# Side-chain swaps in a minibinder against flagellar protein FliT

The target is flagellar protein FliT from *Pseudohongiella nitratireducens*.

Target sequence: MSESAKNPEKPAPEPAASIQQQWQLIQQMSQQLHNLTRQKAWDQVAALQKKRELALESFFKNDIPAELAAGIAEDVRVMLEQEQAIRDEVQVHQSSLMKESVHLKKLQQRGRSYLAMSQLKRD

Starting binder sequence: MRYELRVRTPYAERRIRISEAQMRRAARVIRELDLPGVAIEVYDLRTGRLVASRAAPPPPPEDDPLLAWFDQTFLDRVIALVNLPPR

Modelled complex:
Amino acid sequence: MSESAKNPEKPAPEPAASIQQQWQLIQQMSQQLHNLTRQKAWDQVAALQKKRELALESFFKNDIPAELAAGIAEDVRVMLEQEQAIRDEVQVHQSSLMKESVHLKKLQQRGRSYLAMSQLKRD
Amino acid sequence: MRYELRVRTPYAERRIRISEAQMRRAARVIRELDLPGVAIEVYDLRTGRLVASRAAPPPPPEDDPLLAWFDQTFLDRVIALVNLPPR
Repeated sequence: MSESAKNPEKPAPEPAASIQQQWQLIQQMSQQLHNLTRQKAWDQVAALQKKRELALESFFKNDIPAELAAGIAEDVRVMLEQEQAIRDEVQVHQSSLMKESVHLKKLQQRGRSYLAMSQLKRD
Repeated sequence: MRYELRVRTPYAERRIRISEAQMRRAARVIRELDLPGVAIEVYDLRTGRLVASRAAPPPPPEDDPLLAWFDQTFLDRVIALVNLPPR
């Protein structure tokens, strides 16, 4: 392989097979994300989503071949649905925790001296 | 760029300058994409007119860093759809 001085200006466009392979790796992350969401492993969901976001940012710097564009667009629509479902489930979980916290505060506000609760639940 | 795309949820917003071709794709996304709670607007920056839109503005965001982070990545997907040509 000759040295880069011969043509340092810019690399050749990525071939369609390489673009497709990069996309398949991203979609493997999407499947892992689905599995983690079912397990409600929210810290791992957030970490994997951040990893996938970085991969997506890099991926979309490529020129996307026209023959792949429609399939990739459909996959992006599926990602949107996945992300919306995750967001909705996180909201339900947080609403449930908020409801429980309000209920506990309400019991404390009724002036009942519940020594175990007031001593233990400050944190 | 002649147009501005604004995509909002209760927790996040993206504004990007887009071309006329991207504006036409955004208009198609607005017609075809059903995402409750997501506001999408396209403005003509030369006239200030709203040329395409869907959904009412979302309510003010709650203080939820995880949902805000998800919504930011989520909005990037909508922008990707605007940038991918049909066919």

All structures and binding outcomes here are computed predictions, and none is an assay measurement.

## Phe70His and Leu84Val

Swapping binder Phe70 for histidine and Leu84 for valine weakens the modelled interaction. In the parent sequence, the best design so far, Phe70 on helix 2 lies against target Gln49 and Ile86, while Leu84 in the following loop nestles among target Phe60, Ile64, Ile72 and Ala73. The variant has no reliable placement on FliT. Both swaps remove hydrophobic surface, which may explain the loss, but their effects cannot be separated.

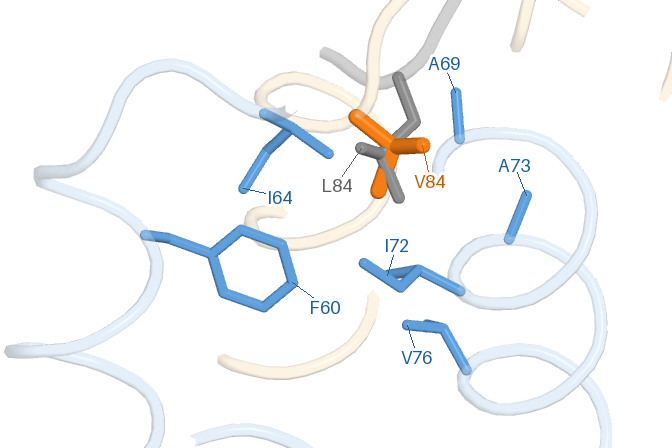
Leu84Val, with the old side chain gray, the new one orange and target residues, including Phe60, Ile64 and Ile72, blue. Dashes in these pictures mark polar contacts in a single prediction; some don't hold up in repeat predictions, and the text doesn't count them.

## Leu81Ala

With Leu81Ala, the modelled interaction gets weaker. Binder Leu81, on helix 2, contacts target Ala73, Val76 and Arg77. The variant's pose is uncertain, but alanine's methyl group probably leaves much of this space unfilled.

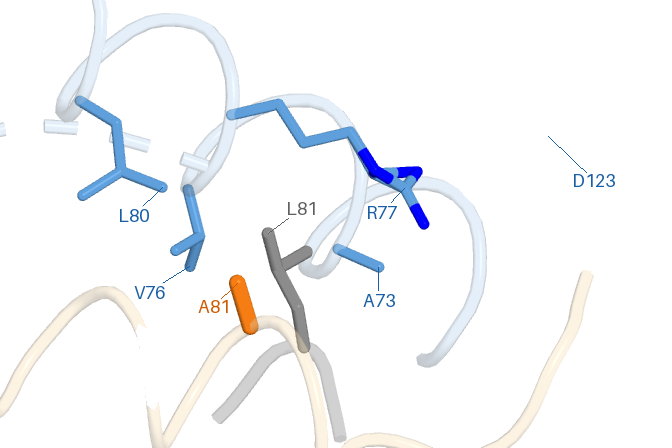
Leu81Ala with target Ala73, Val76, Arg77 and Leu80.

## Leu35Trp and Ala80Arg

Leu35Trp combined with Ala80Arg gives a much weaker modelled interaction. The binder's loop residue Leu35 only grazes target Leu80 and Gln84, while Ala80 on helix 2 rests against target Phe60. Either larger side chain could crowd the interface, although no dependable pose emerges to show this.

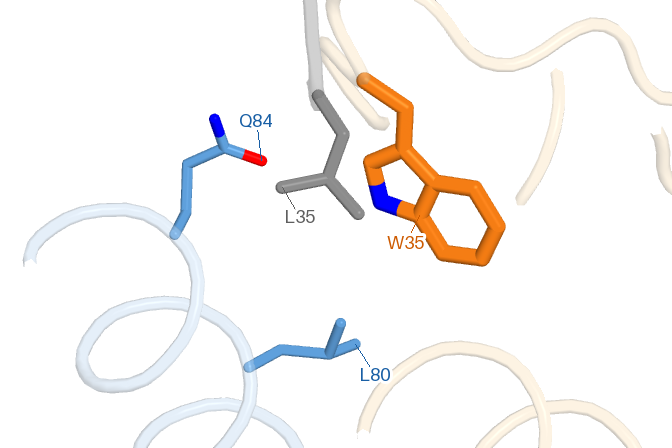
Leu35Trp, with the variant laid onto the parent's pose, beside target Leu80 and Gln84.

## Asp71Val

The single swap Asp71Val weakens the modelled interaction. Binder Asp71, on helix 2, lies against target Arg87 and forms a salt bridge with it. Valine cannot pair with a positive charge, so the missing bridge is a likely cause, though the variant's own contacts are unresolved.

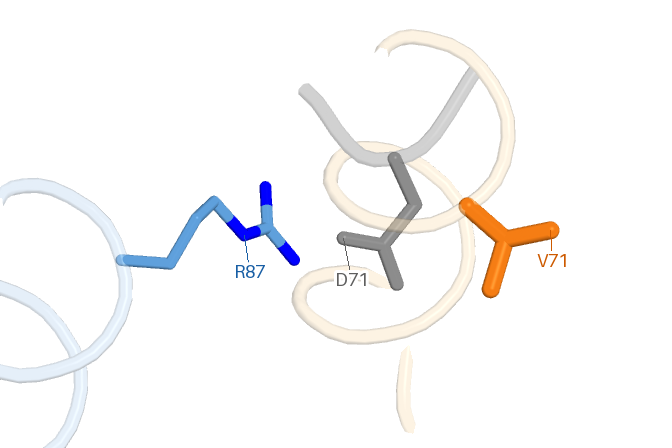
Asp71Val with target Arg87.

## Leu33Arg and Ala80Pro

The modelled interaction becomes far weaker when the binder carries Leu33Arg and Ala80Pro. In the parent sequence, loop residue Leu33 meets target Leu80, and Ala80 meets target Phe60. The variant cannot be placed with confidence. Arginine brings charge to a hydrophobic contact, and proline removes a backbone hydrogen-bond donor from helix 2, so either could be responsible.

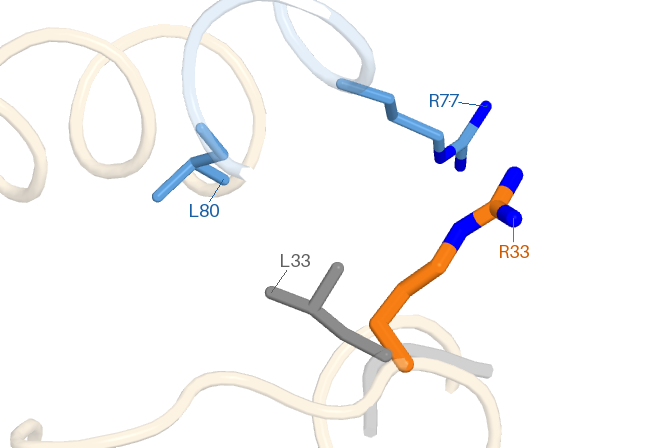
Leu33Arg, with the variant superimposed on the parent's pose, beside target Arg77 and Leu80.

## Asp76Arg and Ala80Gly

Asp76Arg with Ala80Gly leaves the modelled interaction about the same. Binder Asp76, on helix 2, sits near the like charge of target Glu53, and arginine turns this into a salt bridge. Gly80, however, keeps little of alanine's contact with target Phe60. Elsewhere, target Arg77 exchanges its contact with binder Leu81 for one with binder Leu33, and binder Pro85 reaches target Ile64. Gains and losses may cancel, or neither swap may matter much. The starting design remains the parent sequence.

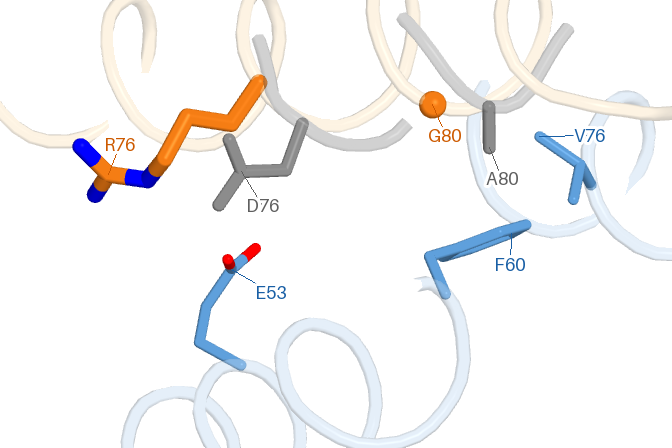
Asp76Arg and Ala80Gly with target Glu53, Phe60 and Val76.

## Tyr11Trp and Leu84Val

Pairing Tyr11Trp with Leu84Val makes the modelled interaction much weaker. Binder Tyr11, in a loop, only brushes target Arg87, whereas Leu84 occupies the hydrophobic patch around target Phe60 and Ile72. Valine may be too short for that patch, but the variant has no trustworthy pose, and the bulkier tryptophan could also contribute.

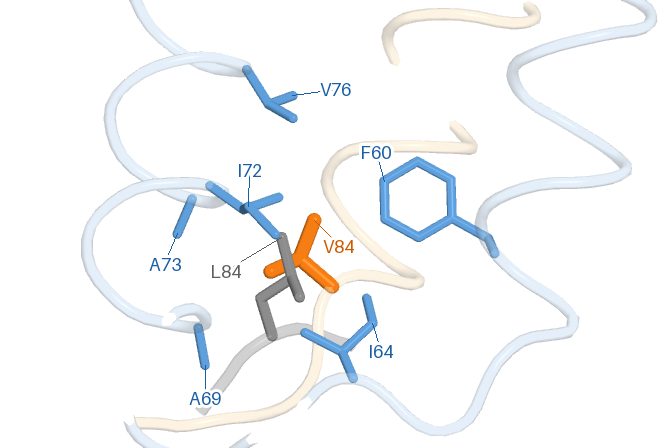
Leu84Val with target Phe60, Ile64, Ile72 and Ala73.

## Leu84Thr

On its own, Leu84Thr greatly weakens the modelled interaction. Threonine is shorter and more polar than leucine, and probably a poor partner for target Phe60, Ile64, Ile72 and Ala73, although its contacts cannot be established. Together with the Leu84Val variants, this suggests that the patch favors leucine's reach over a short, β-branched side chain.

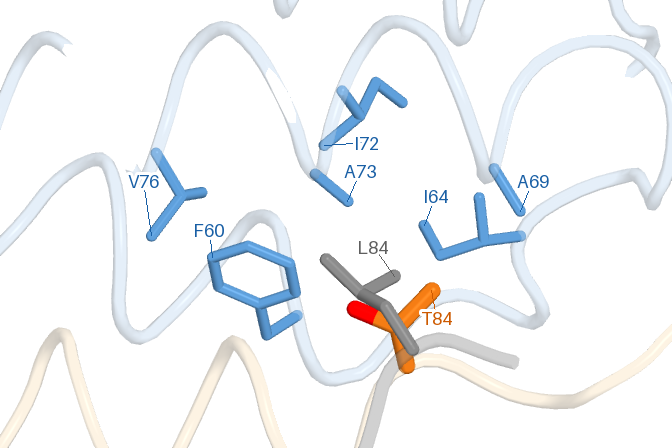
Leu84Thr, with the variant laid onto the parent's pose, among target Phe60, Ile64, Ile72 and Ala73.

## Ala80Val

A weaker modelled interaction follows from Ala80Val. Binder Ala80 touches target Phe60, and no reliable pose shows valine doing the same. Valine is more hydrophobic, but also wider and less suited to a helix. Since only the glycine-containing variant holds level among those altered here, space at this position is probably tight.

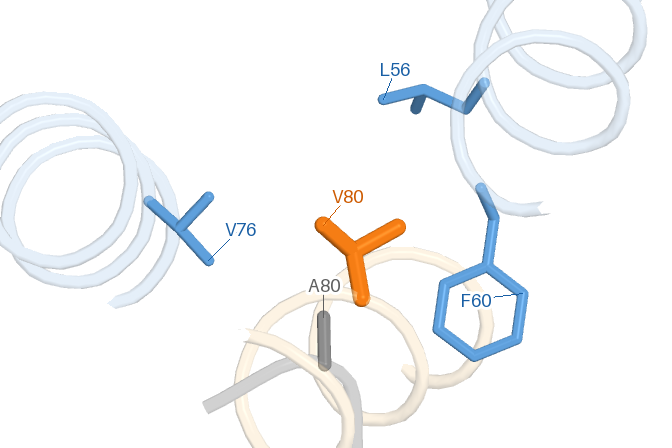
Ala80Val with target Leu56, Phe60 and Val76.

## Leu81Met

The Leu81Met variant has a far weaker modelled interaction. Leucine's contacts with target Ala73, Val76 and Arg77 give way to an uncertain pose. Methionine is similarly hydrophobic but unbranched and more flexible, so leucine's shape may matter. The contacts do not explain why methionine fares worse than alanine.

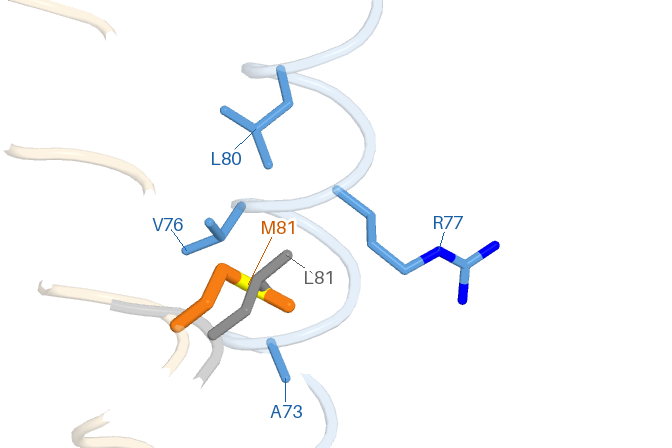
Leu81Met with target Ala73, Val76, Arg77 and Leu80.

## Leu33Lys and Leu81Ala

Together, the binder swaps Leu33Lys and Leu81Ala sharply weaken the modelled interaction. They remove the leucines that cover target Leu80 and the neighboring Ala73, Val76 and Arg77, and the binder's placement becomes unclear. The drop exceeds that for Leu81Ala alone, suggesting an added cost of lysine beside target Leu80.

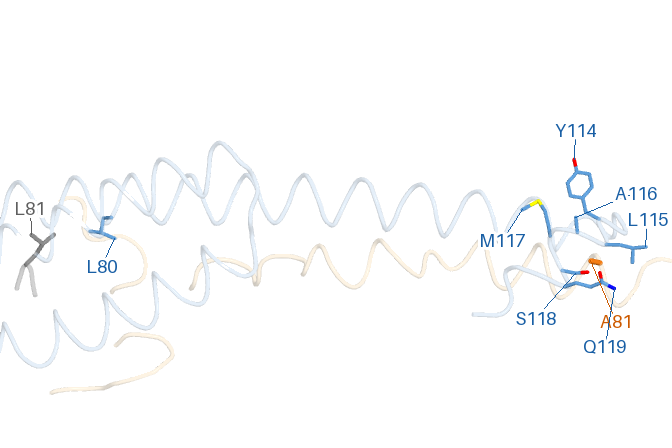
Leu81Ala, with the variant overlaid on the parent's pose, shown with target Leu80 and Tyr114 through Gln119.

## Gly37Asp and Trp69Glu

With Gly37Asp and Trp69Glu, the modelled interaction gets much stronger. Binder Gly37, in a loop, has no steady target contact. Aspartate there hydrogen-bonds to target Gln84 and lies against target Arg87 in a salt bridge, despite the like charge of target Asp88 nearby. Binder Pro36 also gains contact with target Gln84.

On helix 2, Trp69 rests against target Gln49 and Lys50, whereas Glu69 only skims Lys50. The new loop contacts may drive the gain, or an acidic side chain may suit the lysine's surroundings better, but neither swap is tested alone. Both are carried forward in the new parent sequence.

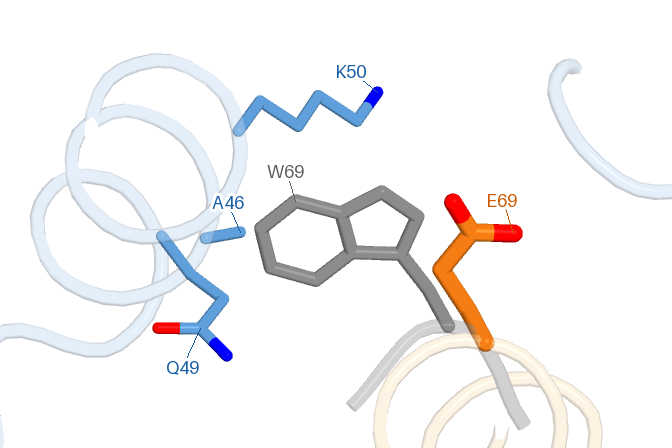
Trp69Glu with target Ala46, Gln49 and Lys50.

## Leu67Glu

Adding Leu67Glu to this parent sequence makes the modelled interaction far weaker. Binder Leu67, on helix 2, lies against target Val90 and Gln91. The variant adopts a different pose, in which Glu67 hydrogen-bonds to target His103 and forms a salt bridge with target Lys106. Charge probably suits the surface around Val90 poorly, and the new polar contacts do not appear to compensate.

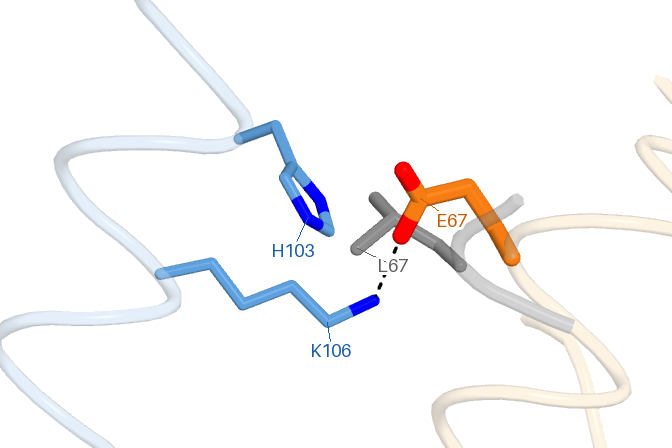
Leu67Glu, with the parent binder laid onto the new pose, beside target His103 and Lys106.

## Arg77Leu

The binder swap Arg77Leu greatly strengthens the modelled interaction. Arginine at this helix 2 position forms a salt bridge with target Glu53 while lying across target Leu56, Met79, Leu80 and Glu83. Leucine gives up the bridge and settles against target Val76, Met79 and Leu80. A compact nonpolar side chain probably suits this hydrophobic surface better than a partly buried charge.

Elsewhere, binder Asp64 gains a hydrogen bond to target Gln94, which binder Leu67 now also touches. Target Arg87 gains packing from binder Pro10 but loses it from Asp37 and Phe70, and Phe70 also leaves target Glu83. This variant becomes the parent sequence.

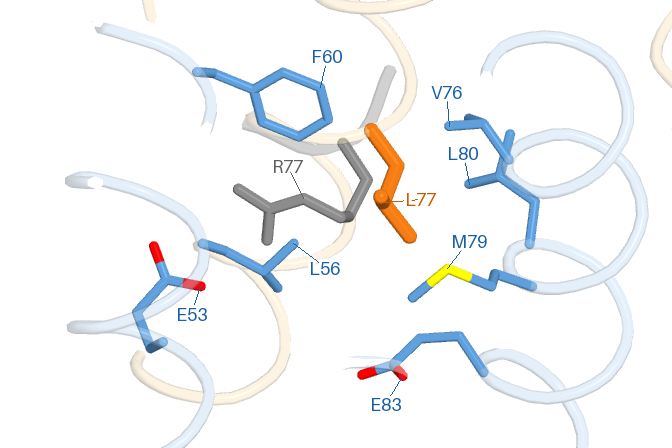
Arg77Leu with target Glu53, Leu56, Val76, Met79, Leu80 and Glu83.

## Arg25Ala and Asp76Arg

The modelled interaction weakens with Arg25Ala and Asp76Arg. Binder position 25, on helix 1, has no steady target contact before or after. Arg76 replaces the like-charge approach to target Glu53 with a salt bridge and also touches target Leu56, Glu57 and Phe60.

Binder Asp37 and Leu81 gain contact with target Arg87 and Leu80, respectively, but binder Pro10 and Leu67 lose target Arg87, and binder Gln72 loses target Glu53. These losses, or an effect of Arg25Ala within the binder, might outweigh the bridge. The contacts do not settle the cause.

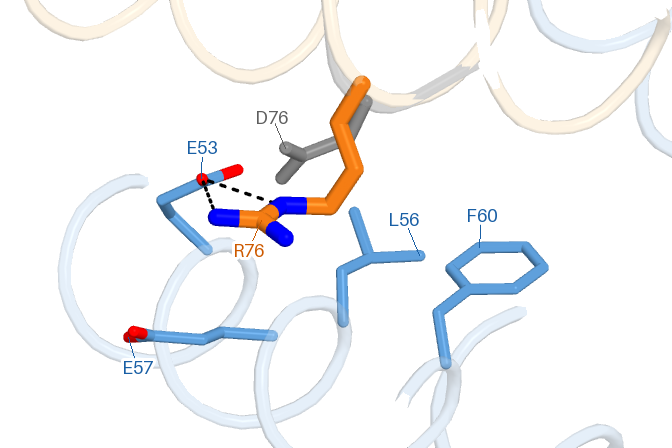
Asp76Arg with target Glu53, Leu56, Glu57 and Phe60.

## Thr73His

Thr73His yields a weaker modelled interaction. Binder Thr73, on helix 2, hydrogen-bonds to target Gln49 and Glu53, with a backbone hydrogen bond to Glu53 as well, and touches target Leu56 and Glu83. Histidine keeps the latter contacts but lies against target Arg52 and hydrogen-bonds to it instead. Binder Leu67 and Gln72 also lose contact with target Arg87 and Glu53, respectively. The small hydroxyl-bearing side chain seems to fit this polar site better than a ring, and the parent sequence is retained.

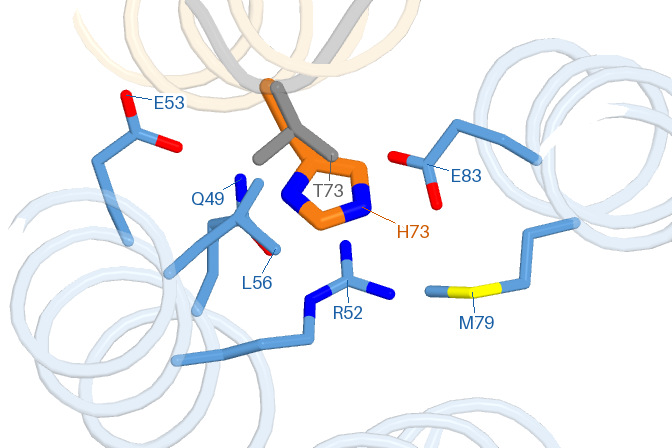
Thr73His with target Gln49, Arg52, Glu53, Leu56 and Glu83.

## Gly37Asp, Trp69Glu and Arg77Leu together

The best design overall carries Gly37Asp, Trp69Glu and Arg77Leu. Its modelled interaction is much stronger than that of the starting design, and its interface is predicted with confidence.

Final binder sequence: MRYELRVRTPYAERRIRISEAQMRRAARVIRELDLPDVAIEVYDLRTGRLVASRAAPPPPPEDDPLLAEFDQTFLDLVIALVNLPPR

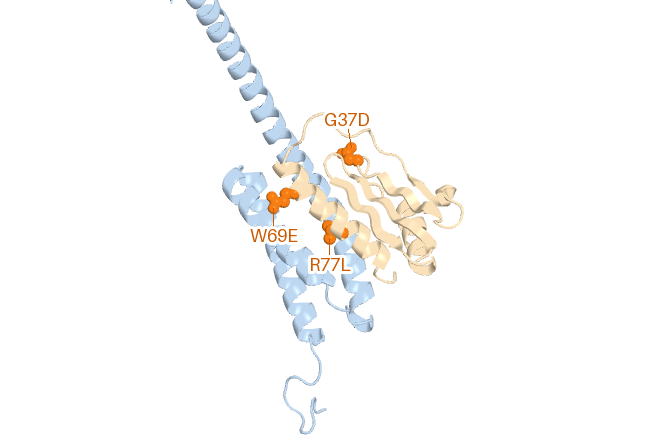
The whole final complex, with the target pale blue, the binder pale orange and the side chains from Gly37Asp, Trp69Glu and Arg77Leu as orange spheres.

## What the predictions favor against FliT

The predictions favor a hydrophobic face along binder helix 2 and the following loop. Leucine is the preferred residue among those tried at position 67, against target Val90; at 77, against target Val76, Met79 and Leu80; at 81, against target Ala73 and Val76; and at 84, against target Ile64 and Ile72. Position 80, facing target Phe60, appears to need a small residue such as alanine. Binder Leu33, Phe70 and Phe74 extend the hydrophobic surface, although none is varied alone.

Among polar contacts, the models favor binder Asp71 paired with target Arg87, and binder Thr73 hydrogen-bonded to target Gln49 and Glu53. Acidic residues at binder positions 37 and 69 are supported only as a pair. In the final model Glu69 contacts target Gln49 and Lys50, while Asp37 is no longer among the steady contacts.

The predictions argue against shortening or reshaping the leucines at binder positions 81 and 84, placing charge at 67, 77 or probably 33, and adding bulk at 73 or 80. A salt bridge to target Glu53 is not enough to justify a swap: neither variant with binder Arg76 improves predicted binding, and at position 77 the models much prefer a leucine that fits the hydrophobic surface.